Student: The target is the YcgL domain-containing protein VP0875 from Vibrio parahaemolyticus: MLCSIYKSSKKEGTYLYIPKKDDFSQVPDTLMQMFGKPIPVMTIKLDGRKLAQVDIEKVKASLQNDGFFLQVPPPPENLLEKYKEQKAQQKNEQ

The starting binder is an antibody Fv: VH: QVQLVQSGAEVKKPGASVKVSCKASGYSFEKYYIHWVRQAPGQGLEWMGRILPLFGLTKYAPRLQDRVTMTRDTSTSTVYMELSSLRSEDTAVYYCARELEGSLAYWGQGTTVTVSS VL: DVVMTQSPLSLPVTLGQPASISCKSSQSLLVTSGKNALNWFQQRPGQSPRRLIYWASNRASGVPDRFSGSGSGTDFTLKISRVEAEDVGVYYCMQNLFTTFTFGQGTRLEIK

Where do they meet?

Tutor: Heavy CDR2 covers a hydrophobic patch of target L31, M34, F35 and L70, bordered by K11. Heavy CDR1 and CDR3 meet the stretch from P75 to K82, while light CDR1 and CDR3 lie along D55 to S62. Binder residues are marked heavy or light, unmarked ones are the target's, and numbering is sequential along each chain. All structures and effects here come from computation, not experiment.

Student: What does heavy K31→R/F55→M do?

Tutor: Heavy K31 rests on P75, and heavy F55 fills the hydrophobic patch. This mutant is expected to reduce affinity, so the start remains our reference, the best design so far. The arginine adds a hydrogen bond to the P73 backbone, while the methionine keeps most of the patch but loses F35. A flexible chain may suit that surface less than a ring, though either swap could be responsible.

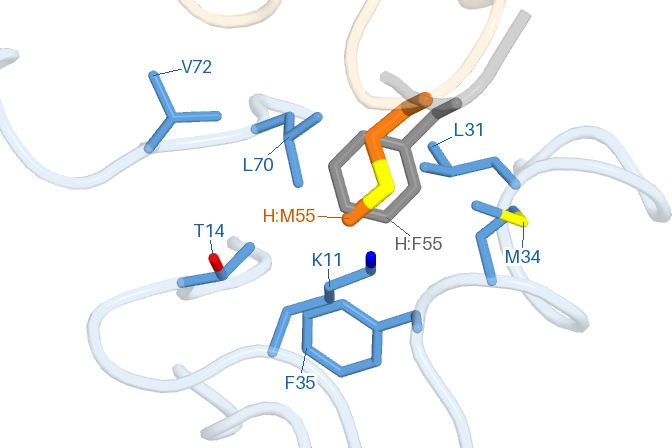
Heavy F55→M amid target K11, L31, M34, F35 and L70, with the old side chain gray, the new orange and the target's residues blue. Here and below, any dashes link polar atoms that lie close in one sampled model; only those that persist from model to model count as bonds in the text.

Student: And heavy K31→F/F55→Y?

Tutor: These replace the same contacts with P75 and the patch. Predicted binding is essentially unchanged, and the reference stays. The phenylalanine spans P75 and P76, and the tyrosine hydrogen-bonds to T14. However, the pose shifts and light CDR1 loses contact with D55 and I56, perhaps offsetting those gains.

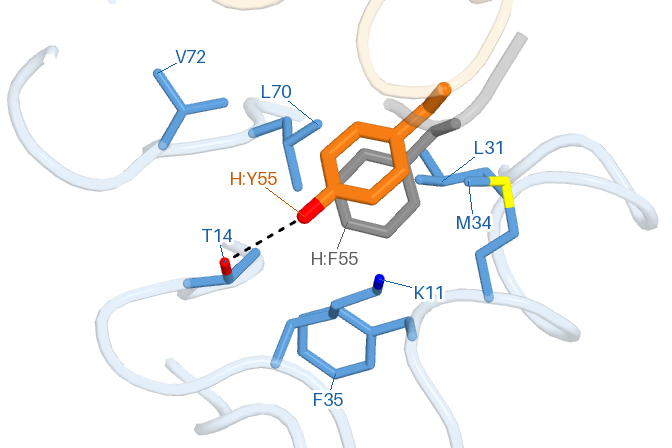
Heavy F55→Y among target K11, T14, L31, M34 and L70.

Student: What about heavy L54→E/light T32→S?

Tutor: Heavy L54 only grazes K11 and M34, and light T32 sits against I56. Predicted binding is improved, making this the reference. The glutamate forms a salt bridge with K11, whereas the serine just brushes I56 and E57. Giving the lysine a charged partner in place of an underused leucine seems the likelier cause, but neither swap appears alone.

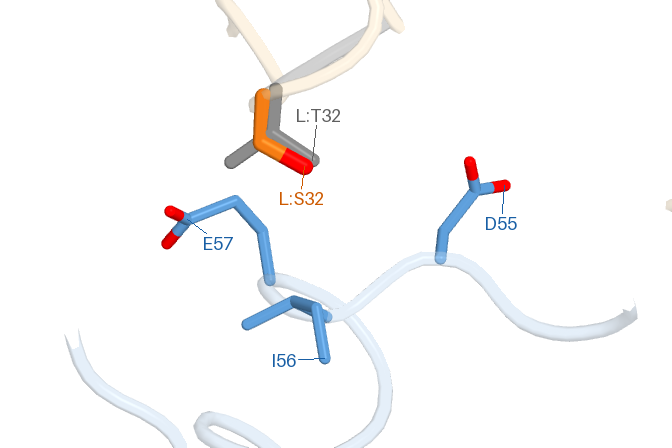
Light T32→S beside target D55, I56 and E57.

Student: How does heavy G56→D/light F98→T fare?

Tutor: Heavy G56 has no lasting target contact, and light F98 leans on A61. The pair is expected to enhance affinity, and both swaps are carried forward. The aspartate skims T30, the threonine skims A61 and N65, and neighboring light T99 gains a hydrogen bond to D66. The smaller side chain might let light CDR3 settle, but the swapped residues' own contacts do not explain the gain.

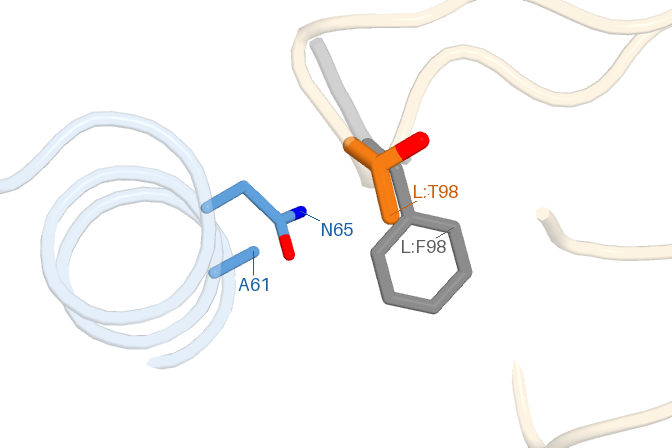
Light F98→T near target A61 and N65.

Student: What happens with heavy E54→Q/E101→K?

Tutor: Heavy E54 pairs with K11, and heavy E101 lies loosely beside K82. Predicted binding is greatly reduced, so the reference stands. The complex is too uncertain for its contacts to be read. Removing one acid and reversing another, each near a target lysine, plausibly spoils the charge match.

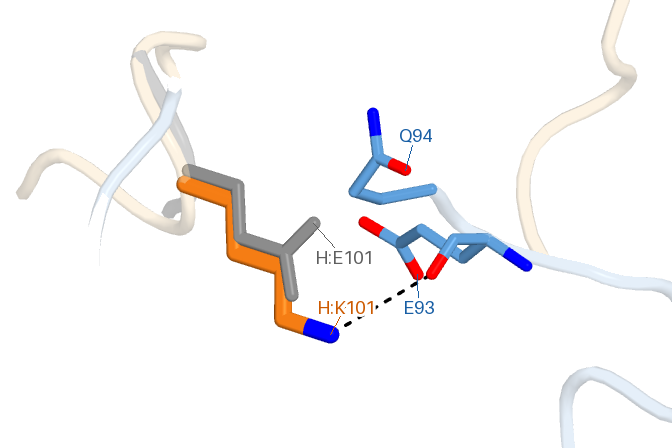
Heavy E101→K with target E93 and Q94, the old binder overlaid on the new pose.

Student: And heavy F55→W/light N96→E?

Tutor: Heavy F55 touches K11, L31, M34 and L70 here, while light N96 hardly reaches K58. This mutant is expected to enhance affinity and becomes the reference. The tryptophan also covers T14, F35 and V72, and the glutamate forms a salt bridge with K58. Light S32 and light S33 gain hydrogen bonds to I56 and D55, respectively. Broader packing and the new charge pair may both contribute.

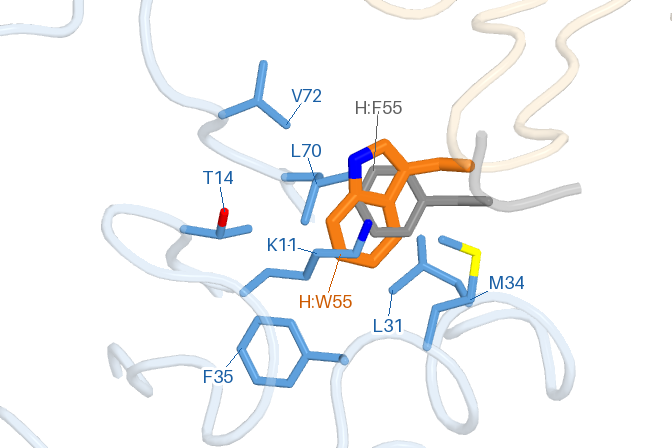
Heavy F55→W among target T14, L31, M34, F35, L70 and V72.

Student: What does heavy W55→F/E101→D give?

Tutor: Heavy W55 spans the patch, and heavy E101 now bonds to both N78 and K82. Predicted binding is about the same, so neither swap is kept. The aspartate preserves both interactions, and the phenylalanine gives up only F35. A shorter acid and a smaller ring apparently do much the same jobs.

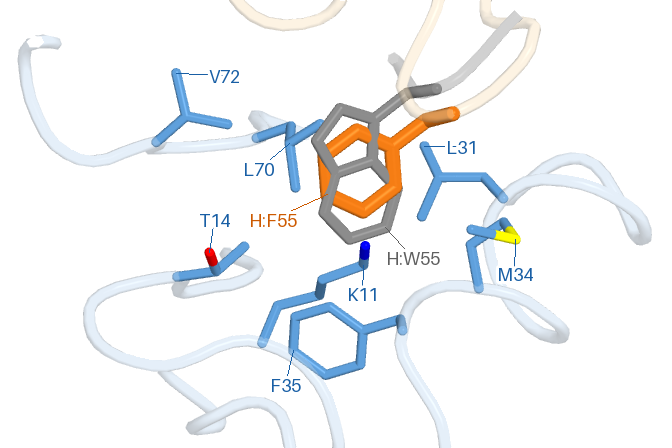
Heavy W55→F against target L31, M34, F35 and L70.

Student: And heavy S28→T/W55→F?

Tutor: Heavy S28 holds E77 through backbone and side-chain hydrogen bonds, and heavy W55 covers the patch. No real change in affinity is expected, and the reference holds. Threonine, which also has a hydroxyl, keeps both bonds. The phenylalanine loses T14 and F35, suggesting that these contacts are dispensable.

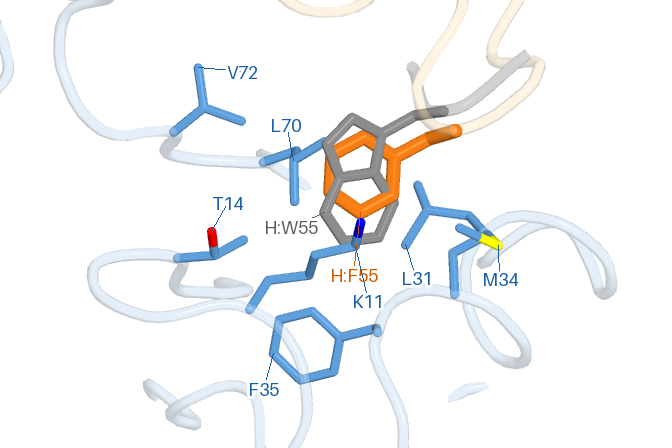
Heavy W55→F with target T14, M34, F35, L70 and V72.

Student: What about heavy E101→N/light A37→M?

Tutor: Heavy E101 engages N78 and K82, while light A37 scarcely meets K58. Predicted binding stays level, leaving the reference in place. The asparagine keeps the N78 hydrogen bond but loses the K82 salt bridge. The methionine lies against K58, and light K35 pairs with D55, which may compensate.

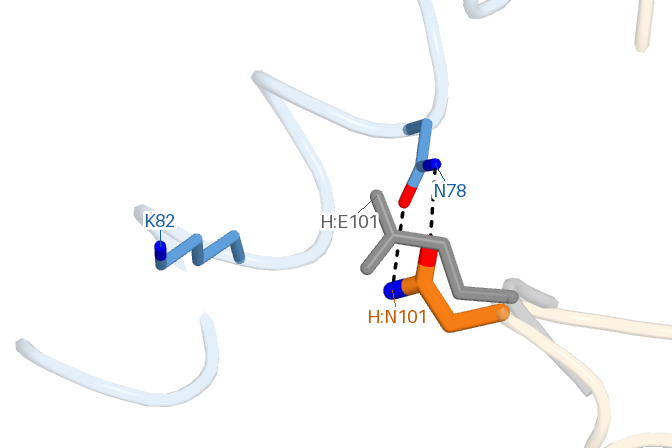
Heavy E101→N beside target N78 and K82.

Student: How does light L30→N/S32→K compare?

Tutor: Light L30 grazes E57, and light S32 hydrogen-bonds with I56 and E57. Predicted binding is effectively unchanged, as is the reference. The asparagine remains peripheral, and the lysine finds no stable partner. Light K35 again pairs with D55, so the serine's bonds appear replaceable.

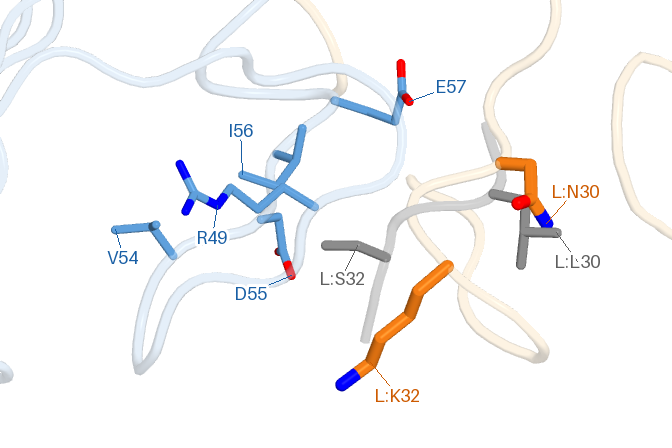
Light L30→N/S32→K near target D55, I56 and E57.

Student: And light W55→Y/T98→W?

Tutor: Light W55 has only a glancing contact with K82, and light T98 rests on A61. These swaps are expected to reduce affinity and are dropped. The tyrosine makes no consistent contact. The new tryptophan still packs only against A61, while light S32 loses its hold on I56. Bulk at light 98 may be unfavorable, consistent with the earlier gain when phenylalanine leaves, but both comparisons include another swap.

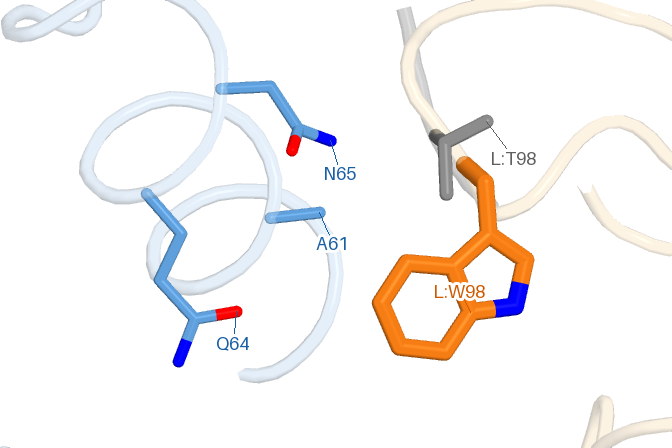
Light T98→W near target A61, Q64 and N65.

Student: What follows from heavy Y32→T/light L97→H?

Tutor: Heavy Y32 lies against P75 and E77 and hydrogen-bonds to E77 and N78. Light L97 contacts E57. Predicted binding is sharply reduced, and the reference is retained. The threonine keeps only P75, the histidine merely brushes E57, K58 and A61, and heavy E101 loses its bonds to N78 and K82. Threonine is probably too short to sustain the tyrosine's network, although the lost leucine packing may matter too.

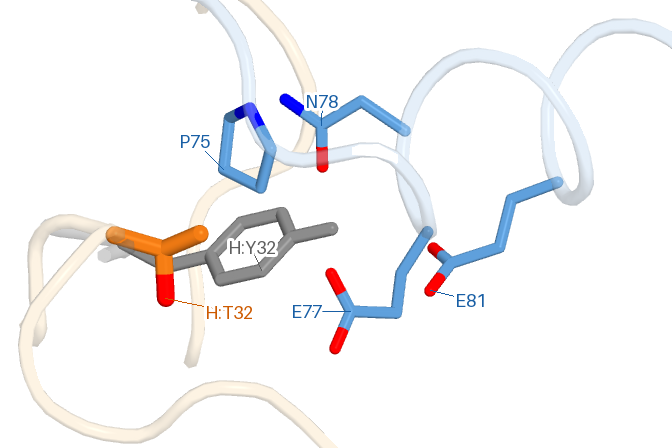
Heavy Y32→T with target P75, E77, N78 and E81.

Student: What about heavy R98→K/light V31→K?

Tutor: Heavy R98 forms a salt bridge with E81, and light V31 touches D55 and E57. Affinity is expected to stay much the same, so neither swap is adopted. Heavy K98 loses E81, while light K31 keeps the valine's contacts and adds a salt bridge to D55. One charge pair may be traded for another.

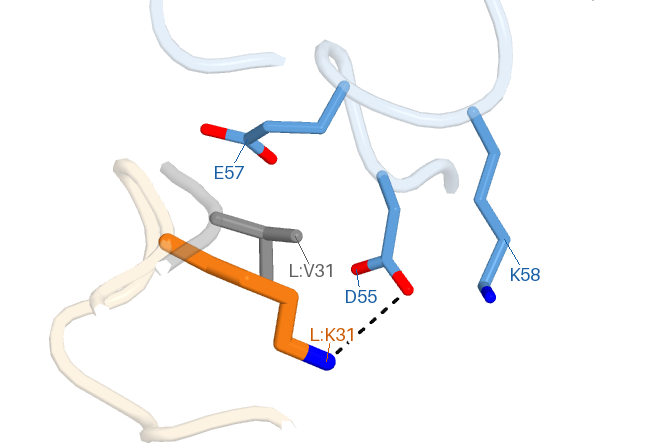
Light V31→K beside target D55, E57 and K58.

Student: And heavy K31→Y/R98→K?

Tutor: Heavy K31 sits on P75, and heavy R98 pairs with E81. Predicted binding is roughly unchanged, and we keep the reference. The tyrosine covers P75 and P76, as aromatic rings often do with prolines. The lysine again misses E81, so either that bridge is worth little or new contacts, including light K35 with E85, make up for it.

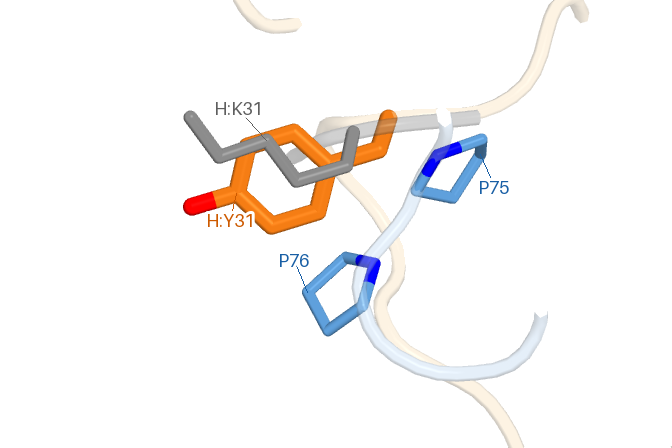
Heavy K31→Y next to target P75 and P76.

Student: What does light A37→M/E96→S do?

Tutor: Both positions face K58, light A37 faintly and light E96 through a salt bridge. Expected affinity is similar, and the reference stays. Neither new side chain does more than graze K58, though light L97 now packs against it. The bridge thus seems unnecessary in this combination.

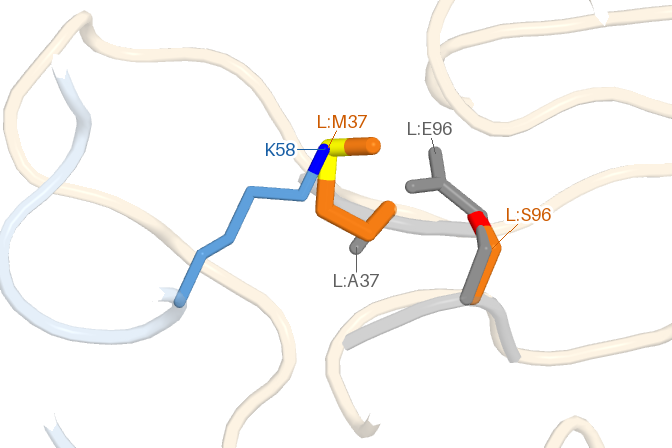
Light A37→M/E96→S around target K58.

Student: And heavy W55→F/light T98→S?

Tutor: Heavy W55 covers the patch, and light T98 touches A61. Predicted binding is about unchanged, so these swaps are not kept. The phenylalanine loses F35 and V72, and the serine just reaches N65. An aromatic ring at heavy 55 and a small residue at light 98 appear sufficient.

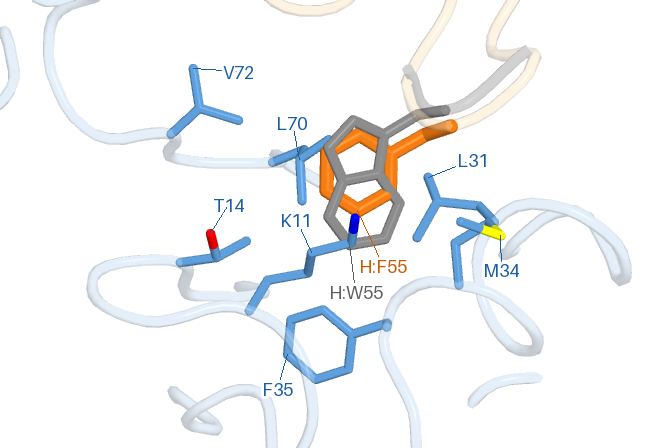
Heavy W55→F among target L31, M34, F35, L70 and V72.

Student: Which design is best overall?

Tutor: It carries heavy L54→E/F55→W/G56→D and light T32→S/N96→E/F98→T. Its predicted binding is greatly improved over the start, and its interface is modelled with confidence. Its sequence is: VH: QVQLVQSGAEVKKPGASVKVSCKASGYSFEKYYIHWVRQAPGQGLEWMGRILPEWDLTKYAPRLQDRVTMTRDTSTSTVYMELSSLRSEDTAVYYCARELEGSLAYWGQGTTVTVSS VL: DVVMTQSPLSLPVTLGQPASISCKSSQSLLVSSGKNALNWFQQRPGQSPRRLIYWASNRASGVPDRFSGSGSGTDFTLKISRVEAEDVGVYYCMQELTTTFTFGQGTRLEIK

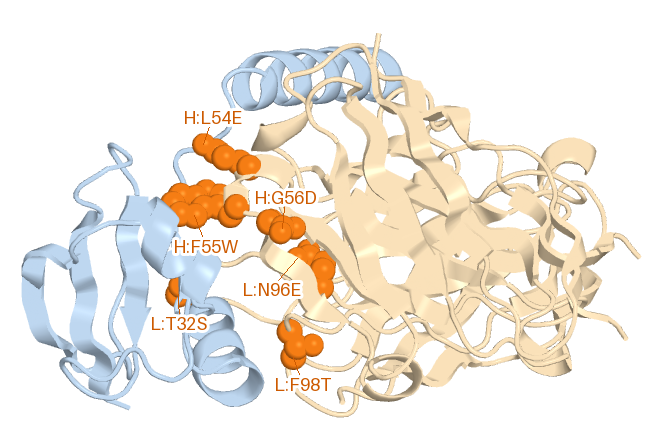
The whole final complex, with the target pale blue, the binder pale orange and side chains that differ from the start as orange spheres.

Student: So what does this target want from a binder?

Tutor: Since the swaps come in pairs, each position's role is an inference. The predictions favor an aromatic ring at heavy 55 on the hydrophobic patch, with tryptophan and phenylalanine comparable. They also favor tyrosine at heavy 32 against P75, E77 and N78, leucine at light 97, and a small polar residue at light 98.

Acids suit the positions facing target lysines: heavy 54 at K11, light 96 at K58 and heavy 101 at K82. The latter two tolerate neutral polar residues, at least alongside light M37. Heavy 31 accepts aromatic rings, and light CDR1 allows considerable variety.

The combinations to avoid most are neutralizing heavy 54 while making heavy 101 positive, and shortening heavy Y32 while replacing light L97. The predictions also disfavor methionine at heavy 55 with arginine at heavy 31, and bulky rings at light 98.